Q: The target is the DNA-entry nuclease of Heyndrickxia oleronia, possibly just one domain of it: MEEQVVYDKLGRMKYNPEFHENHNKPYTTKEIAYICKNFKVMPIKTLALSVGRTENAVRYLVDRLKRDDLFDFYLKHEL

The starting binder is a nanobody, numbered sequentially along its chain rather than by an antibody scheme: QVQLVESGGGLVRTGGSLRLSCAASGSTSGPLNFKWYRQAPGLQREWIATISPEGETSYASSVEGRFTGSRENEETVYLYLNNLEPEDTAVYYCEVLATSLVEYYWGQGTQVTVSS

Predicted structure:
Amino acid sequence: MEEQVVYDKLGRMKYNPEFHENHNKPYTTKEIAYICKNFKVMPIKTLALSVGRTENAVRYLVDRLKRDDLFDFYLKHEL
Amino acid sequence: QVQLVESGGGLVRTGGSLRLSCAASGSTSGPLNFKWYRQAPGLQREWIATISPEGETSYASSVEGRFTGSRENEETVYLYLNNLEPEDTAVYYCEVLATSLVEYYWGQGTQVTVSS
């Protein structure tokens, strides 16, 4: 099986349908909470793959949540 | 796609009051975080209030004690403007972060004019 994995200038995997099945799909509240709870304890590459999204998408989500003071809301959200 | 509509602006004398509203419509799933901004002529846009999905409120120091935000429901918020001064003259905008889409949406704004 041929693996064609492309990385950007920062070493982050670009969109690849084999790894990013949820790319551009809306997030669910449970998914966001899962991301927030694991963001501090899981390597970002591992976390992004676990939710089927790119690192850039997960970083963008977390950045938006922190800027809008919502990160702690989701961190405390029941799964 | 989310649409925001602000309303309730108008002309009022110093010391007067207005109630602004912001209603979100369209395709949204998940909580909405509402923010109010205003922009006076020739000035930068200023954050003035935030209304969280749970209805918690916070305010810029310039309006605290005079302005009160409230959440009517998941898609509609109000901003009560009391003891208005000429310096409060601005276009007032609401902004929402649709967290499921990770997208910000803005309304067209509503004009508030405070005469002396």

How does it sit?

A: Structures and binding effects here all come from computation, not experiment. The nanobody covers a mostly helical surface. Its CDR1 meets the target's Asp68, Leu70 and Tyr74, and CDR2 lies against Leu70 and Phe73. CDR3 stretches from the target's Pro26 and Tyr27 loop across Tyr60, Leu61 and Arg64 to Asp68 and Tyr74.

Q: Every swap is in the binder. The first step is Asn33Leu, in CDR1, where asparagine rests against the target's Leu70. What happens?

A: Predicted binding is greatly reduced, and the variant cannot be placed reliably. Leucine beside leucine sounds reasonable, but asparagine's shape or polarity may matter here.

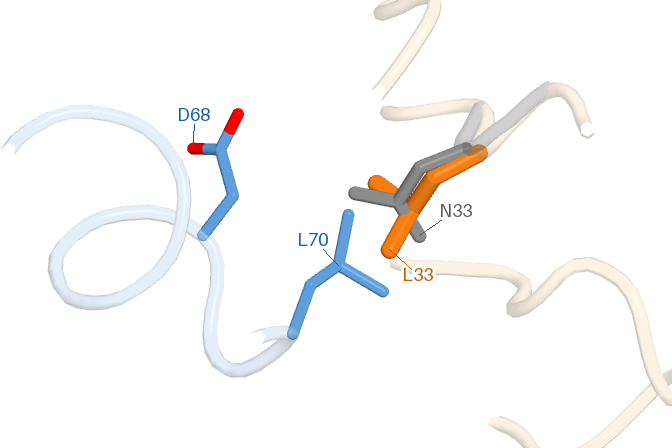
Asn33Leu overlaid on the earlier pose near Asp68 and Leu70, with the old side chain gray, the new one orange and target residues blue. The close-ups each come from a single predicted structure, whose polar contacts are dashed; the text counts only contacts that most of the models share.

Q: What about Pro31Glu + Thr99Ser? Pro31 in CDR1 touches the target's Tyr74, and Thr99 in CDR3 touches and hydrogen-bonds to it.

A: The pair is predicted to be very harmful. Again the pose is uncertain, so contacts cannot explain the result or single out either swap.

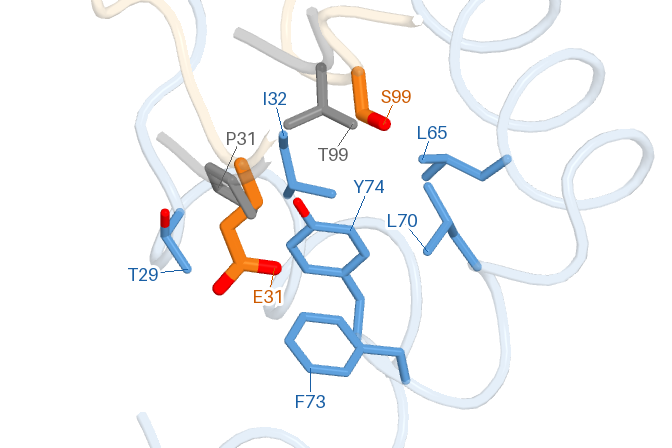
Pro31Glu + Thr99Ser overlaid on the earlier pose, near Thr29, Leu70 and Tyr74.

Q: And Ser52Phe + Thr99Ile? Ser52 in CDR2 has no steady contact, while Thr99 has that bond to Tyr74.

A: Predicted affinity increases greatly, making this the running best. Phe52 lies against the target's Asp69 and Leu70, and Ile99 against Leu70 and Tyr74. Covering this hydrophobic patch probably outweighs the lost hydrogen bond and looser contacts at binder Leu97 and Val102, though the swaps share the credit.

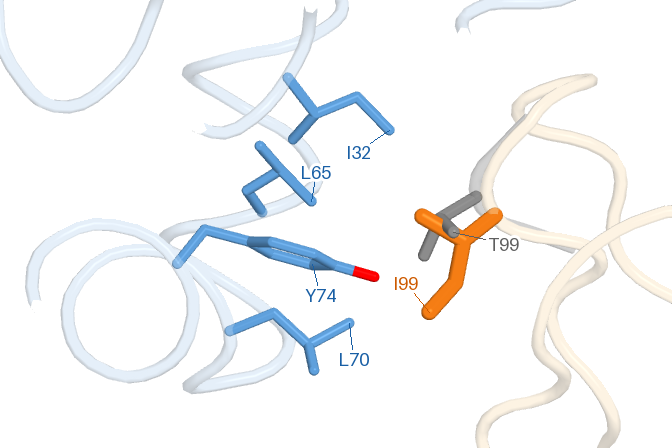
Thr99Ile beside Ile32, Leu65, Leu70 and Tyr74.

Q: With those kept, how does Pro31Asp fare? The proline now only grazes the target's Thr29 and Tyr74.

A: It is predicted to be helpful and joins the running best. Asp31 hydrogen-bonds to Tyr74, plausibly supplying a partner for the hydroxyl that isoleucine cannot. The binder's Glu95 also no longer sits close to the target's like-charged Asp68.

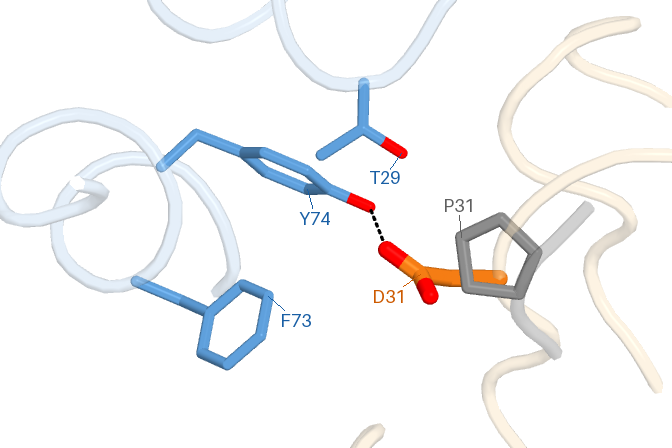
Pro31Asp beside Thr29, Phe73 and Tyr74.

Q: Take Asp31Ile + Phe52Leu. Asp31 bonds to Tyr74, and Phe52 covers Asp69 and Leu70.

A: Predicted binding is reduced. Ile31 merely brushes Thr29 and Tyr74, Leu52 reaches only Leu70, and binder Glu95 nears Asp68 again. The missing bond and the smaller covering surface could both contribute.

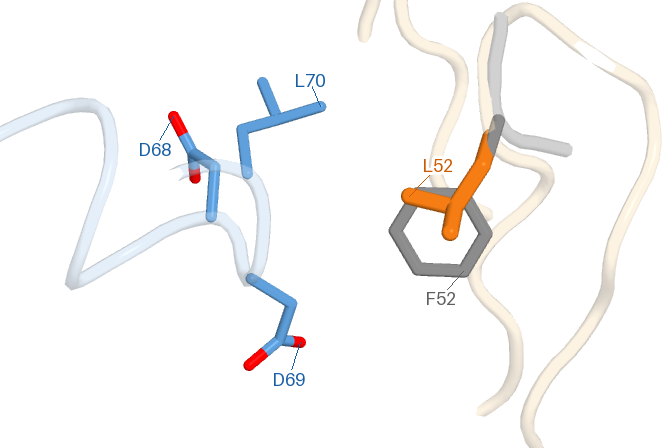
Phe52Leu beside Asp68, Asp69 and Leu70.

Q: Ser100 in CDR3 pairs its backbone with that of the target's Tyr27. What does Ser100Gly do?

A: The swap is predicted to be harmless, without a gain, so serine stays. Glycine keeps the backbone bond, and binder Asp31 adds one to Thr29. Serine's side chain apparently contributes little.

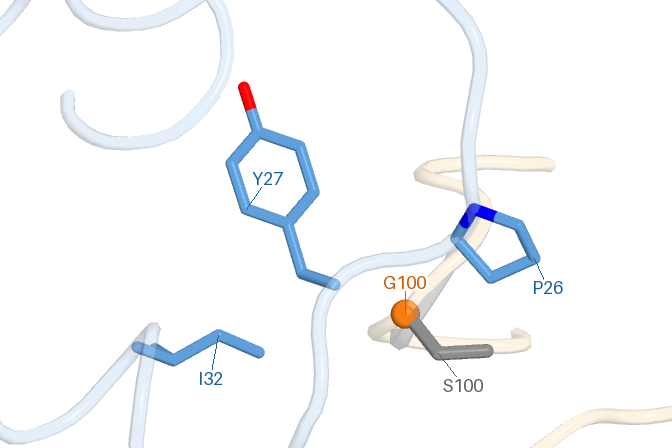
Ser100Gly beside Pro26, Tyr27 and Ile32.

Q: How about Lys35Arg + Ser100Asn? Lys35 in CDR1 forms a salt bridge with the target's Asp68, and Ser100 has its backbone bond.

A: Predicted affinity decreases. Yet Arg35 keeps the bridge, and Asn100 adds hydrogen bonds to Thr29 and the Tyr27 backbone. Binder Glu95 does approach Asp68, but the contacts offer no clear explanation.

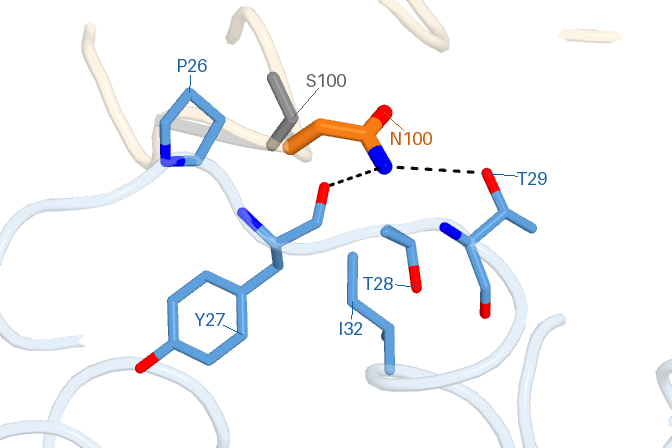
Ser100Asn beside Tyr27, Thr28, Thr29 and Ile32.

Q: And Lys35Arg + Ser100Asp, replacing the same salt-bridging lysine and backbone-bonded serine?

A: Here predicted binding is greatly reduced. Both links survive and Asp100 touches Pro26, but binder Pro53 leaves Leu70 and Glu95 again nears Asp68. Since both steps share Arg35, aspartate appears less suitable than asparagine at 100, perhaps because a charge is costly to bury there.

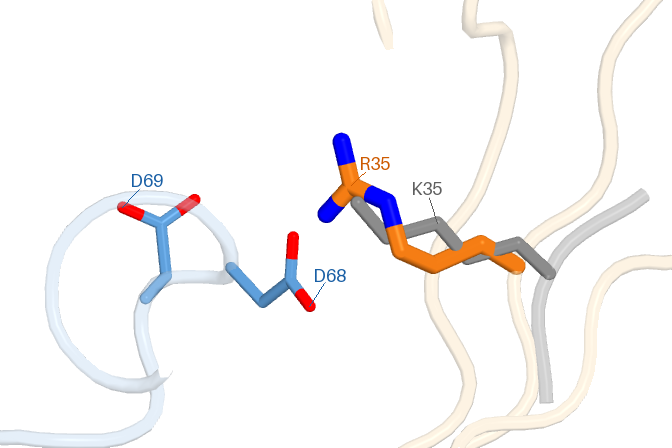
Lys35Arg beside Asp68 and Asp69.

Q: Consider Pro53Gln + Tyr104Leu. Pro53 in CDR2 rests on the target's Leu70 and Phe73. Tyr104 in CDR3 lies against Arg64 and Asp68, hydrogen-bonding to the latter.

A: Predicted affinity decreases sharply. Gln53 gives up Leu70 and bonds to Tyr74, while binder Asp31 loses its own bond there. Leu104 retains only Arg64. New contacts from binder Lys35 to the Arg67 backbone and from Leu97 to Arg64 apparently cannot compensate.

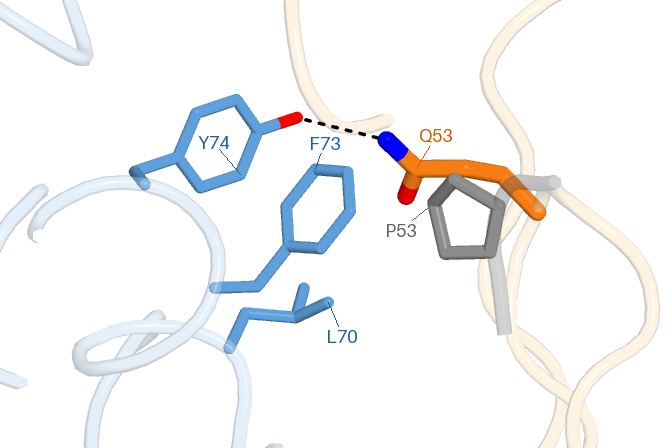
Pro53Gln beside Leu70, Phe73 and Tyr74.

Q: What of Glu54Leu + Ile99Ala? Glu54 in CDR2 touches the target's Phe73, and Ile99 sits against Leu70 and Tyr74.

A: Together they are predicted to be harmful. Leu54 keeps Phe73 and adds His77, but Ala99 only skims Ile32, Leu61 and Tyr74. An underfilled space at 99 is a plausible cause, though neither swap is isolated.

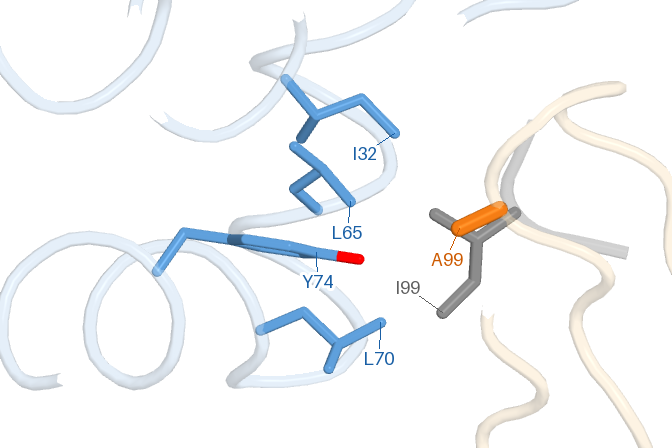
Ile99Ala beside Ile32, Leu65, Leu70 and Tyr74.

Q: Next is Pro53Ala + Leu101Thr. Pro53 meets Leu70 and Phe73, and Leu101 in CDR3 meets the target's Pro26.

A: Predicted binding is much reduced. Thr101 still reaches Pro26, whereas Ala53 has no steady contact and binder Asp31 loses its bond to Tyr74. Suspicion falls mainly on removing the proline.

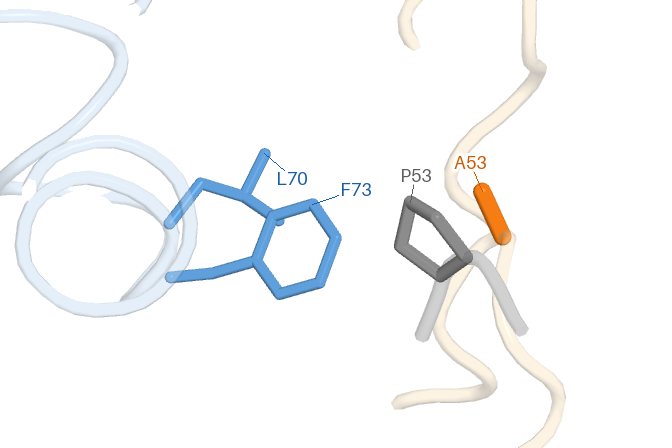
Pro53Ala beside Leu70 and Phe73.

Q: Does Glu54Asp matter, shortening the side chain that touches Phe73?

A: Predicted binding is essentially unchanged, and glutamate stays. Asp54 keeps both the charge and the Phe73 contact, so the extra length seems unnecessary.

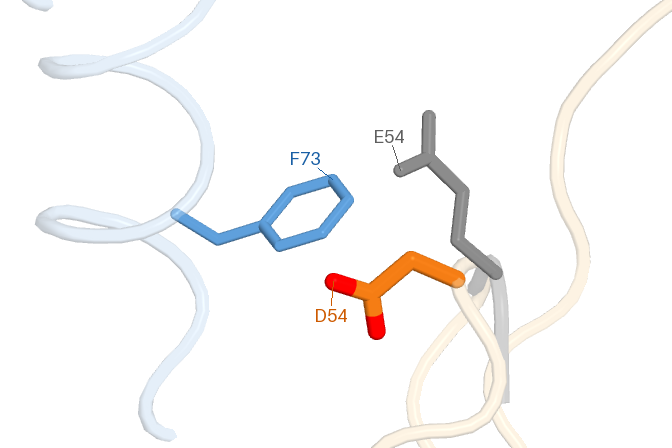
Glu54Asp beside Phe73.

Q: What about Pro53Arg alone, at that contact with Leu70 and Phe73?

A: It is predicted to be very harmful. Arg53 touches only Phe73, and binder Asp31 loses Tyr74, as with every replacement of Pro53. The compact, rigid ring probably fits against Leu70 while keeping neighboring loops in position.

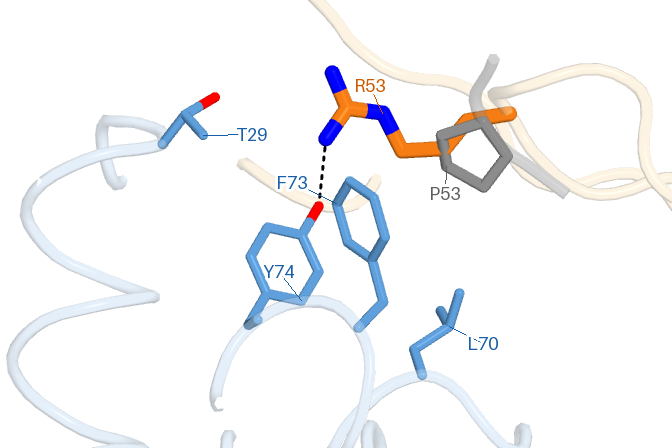
Pro53Arg beside Thr29, Leu70, Phe73 and Tyr74.

Q: How does Val102Leu + Tyr104Ala fare? Val102 in CDR3 contacts the target's Tyr27, Tyr60 and Arg64, while Tyr104 spans Arg64 and Asp68.

A: Predicted affinity decreases. Leu102 trades Tyr27 for Leu61, Ala104 scarcely reaches Arg64, and binder Pro53 slips off Leu70. Losing tyrosine's broad ring and its bond to Asp68 is a likely contributor.

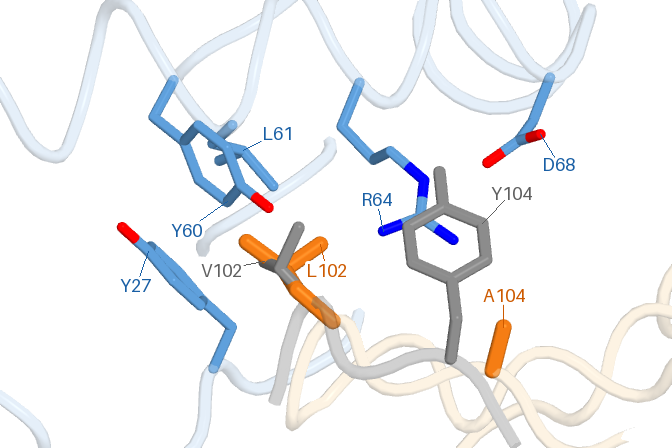
Val102Leu + Tyr104Ala beside Tyr27, Tyr60, Leu61, Arg64 and Asp68.

Q: And Asp31Pro + Phe52Ser, restoring the starting residues where Asp31 bonds to Tyr74 and Phe52 covers Asp69 and Leu70?

A: The reversal is predicted to be harmful. Pro31 makes only glancing contact and Ser52 nothing steady. Binder Pro53 also loses Leu70 and Phe73, suggesting that the replaced residues help seat CDR2.

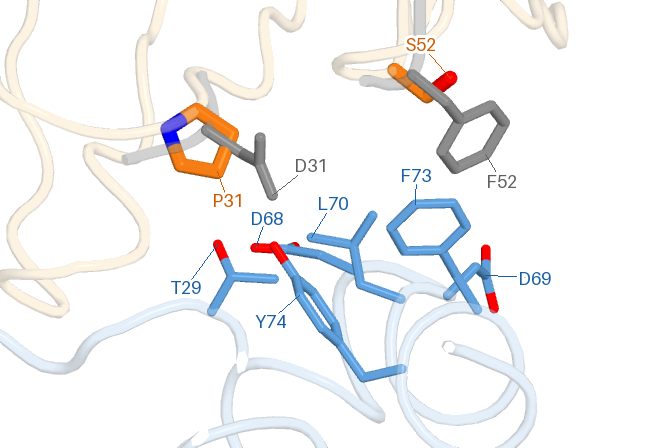
Asp31Pro + Phe52Ser near Thr29, Asp69, Leu70 and Tyr74.

Q: Take Glu54Tyr + Tyr104Lys. Glu54 touches Phe73, and Tyr104 lies over Arg64 and bonds to Asp68.

A: Predicted binding is reduced. Tyr54 touches Phe73 and the target's Leu79. Lys104 forms a salt bridge with Asp68 but brings its positive charge close to Arg64. A neutral residue may better suit a spot between opposite charges.

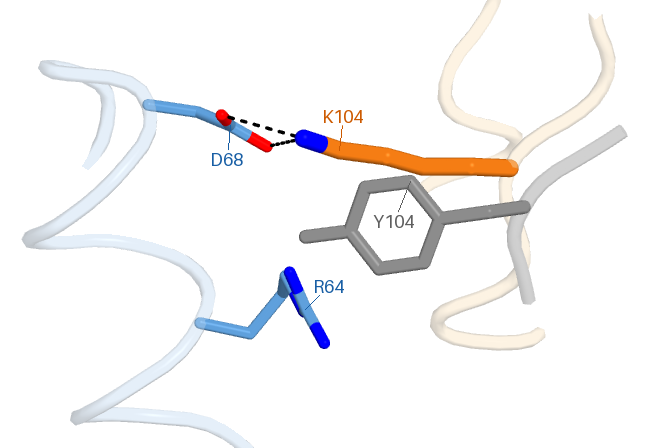
Tyr104Lys beside Arg64 and Asp68.

Q: What happens with Leu97Phe + Ser100Leu? Leu97 in CDR3 only brushes the target's Asp68 and Leu70, and Ser100 has its backbone bond to Tyr27.

A: Predicted affinity increases, and both swaps enter the running best. Phe97 lies against Arg64 and Leu70. Leu100 keeps the backbone bond and nestles against Tyr27, Thr28 and Ile32. Binder Asp31 gains a bond to Thr29, and Val102 trades Arg64 for Leu61. Larger hydrophobic side chains probably fill unused space, though their separate shares are unknown.

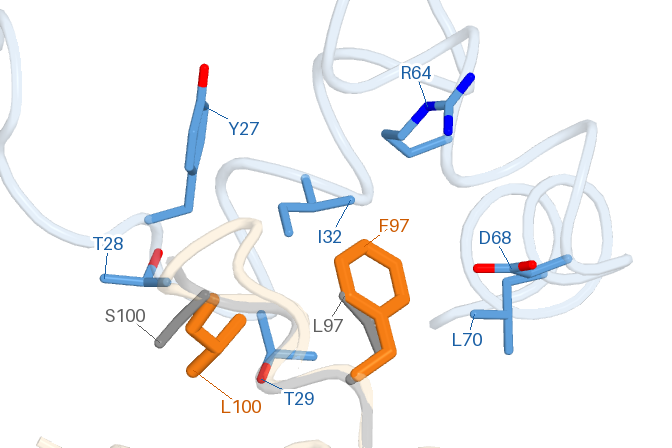
Leu97Phe + Ser100Leu beside Tyr27, Thr28, Ile32, Arg64 and Leu70.

Q: From there, what about Asp31Pro + Ile99Thr? Asp31 now bonds to Thr29 and Tyr74, and Ile99 rests against Leu70 and Tyr74.

A: Predicted binding is greatly reduced. Thr99 bonds to Tyr74 but lacks isoleucine's snug contacts, Pro31 loses aspartate's bonds, and binder Pro53 leaves Phe73. Tyr74 seems better served by a hydrophobic neighbor at 99 and a polar partner at 31.

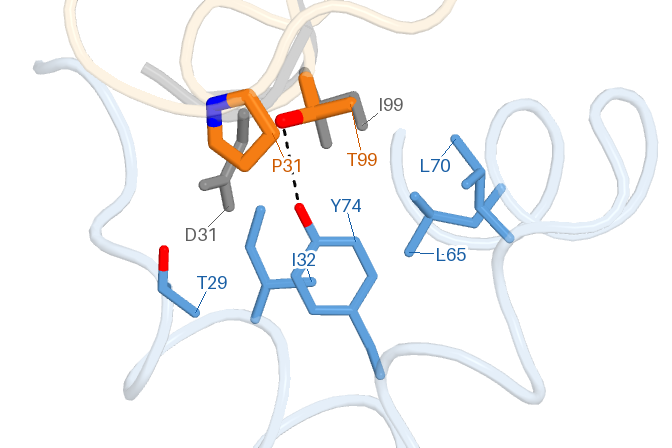
Asp31Pro + Ile99Thr near Thr29, Ile32, Leu70 and Tyr74.

Q: And Leu101Tyr, where leucine touches the target's Pro26?

A: Predicted binding is about unchanged, so leucine stays. Tyr101 makes the same contact, and binder Tyr104 gains a hydrogen bond to Arg67. The larger ring seems to find little more to cover.

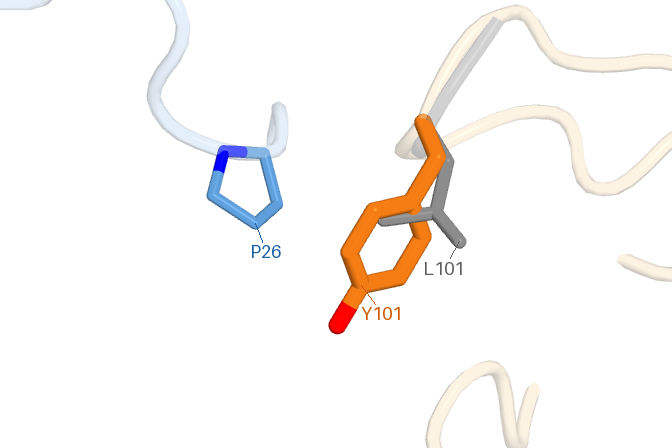
Leu101Tyr beside Pro26.

Q: Which design comes out best overall?

A: The one carrying Pro31Asp + Ser52Phe + Leu97Phe + Thr99Ile + Ser100Leu. Its modelled interface is confident, and its predicted binding is greatly improved over the start.

Its sequence is: QVQLVESGGGLVRTGGSLRLSCAASGSTSGDLNFKWYRQAPGLQREWIATIFPEGETSYASSVEGRFTGSRENEETVYLYLNNLEPEDTAVYYCEVFAILLVEYYWGQGTQVTVSS

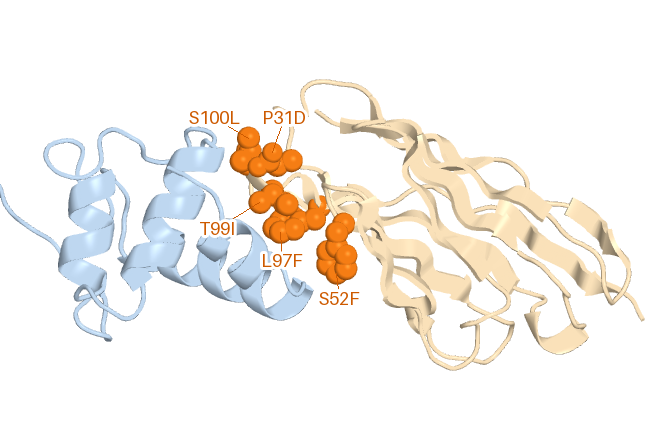
The whole final complex, with the target pale blue, the binder pale orange and side chains that differ from the start as orange spheres.

Q: So what does this target want from a binder?

A: The predictions favor hydrophobic cover around the target's Leu70, Phe73 and Tyr74, supplied by the binder's aromatic Phe52 and Phe97, rigid Pro53 and branched Ile99. They also favor Leu100 against the target's Tyr27 and Ile32, with the backbone bond intact and Val102 alongside. Several of these preferences rest on paired swaps.

Among polar binder residues, they favor Asp31 bonding to Thr29 and Tyr74, Asn33 beside Leu70, and Lys35 and neutral Tyr104 engaging Asp68. There is some latitude for aspartate at 54 and tyrosine at 101.

They argue most clearly against replacing Pro53 or putting leucine at 33. More tentatively, they discourage shrinking 52 or 99, giving up Tyr104, using arginine at 35 and placing a negative charge at 100.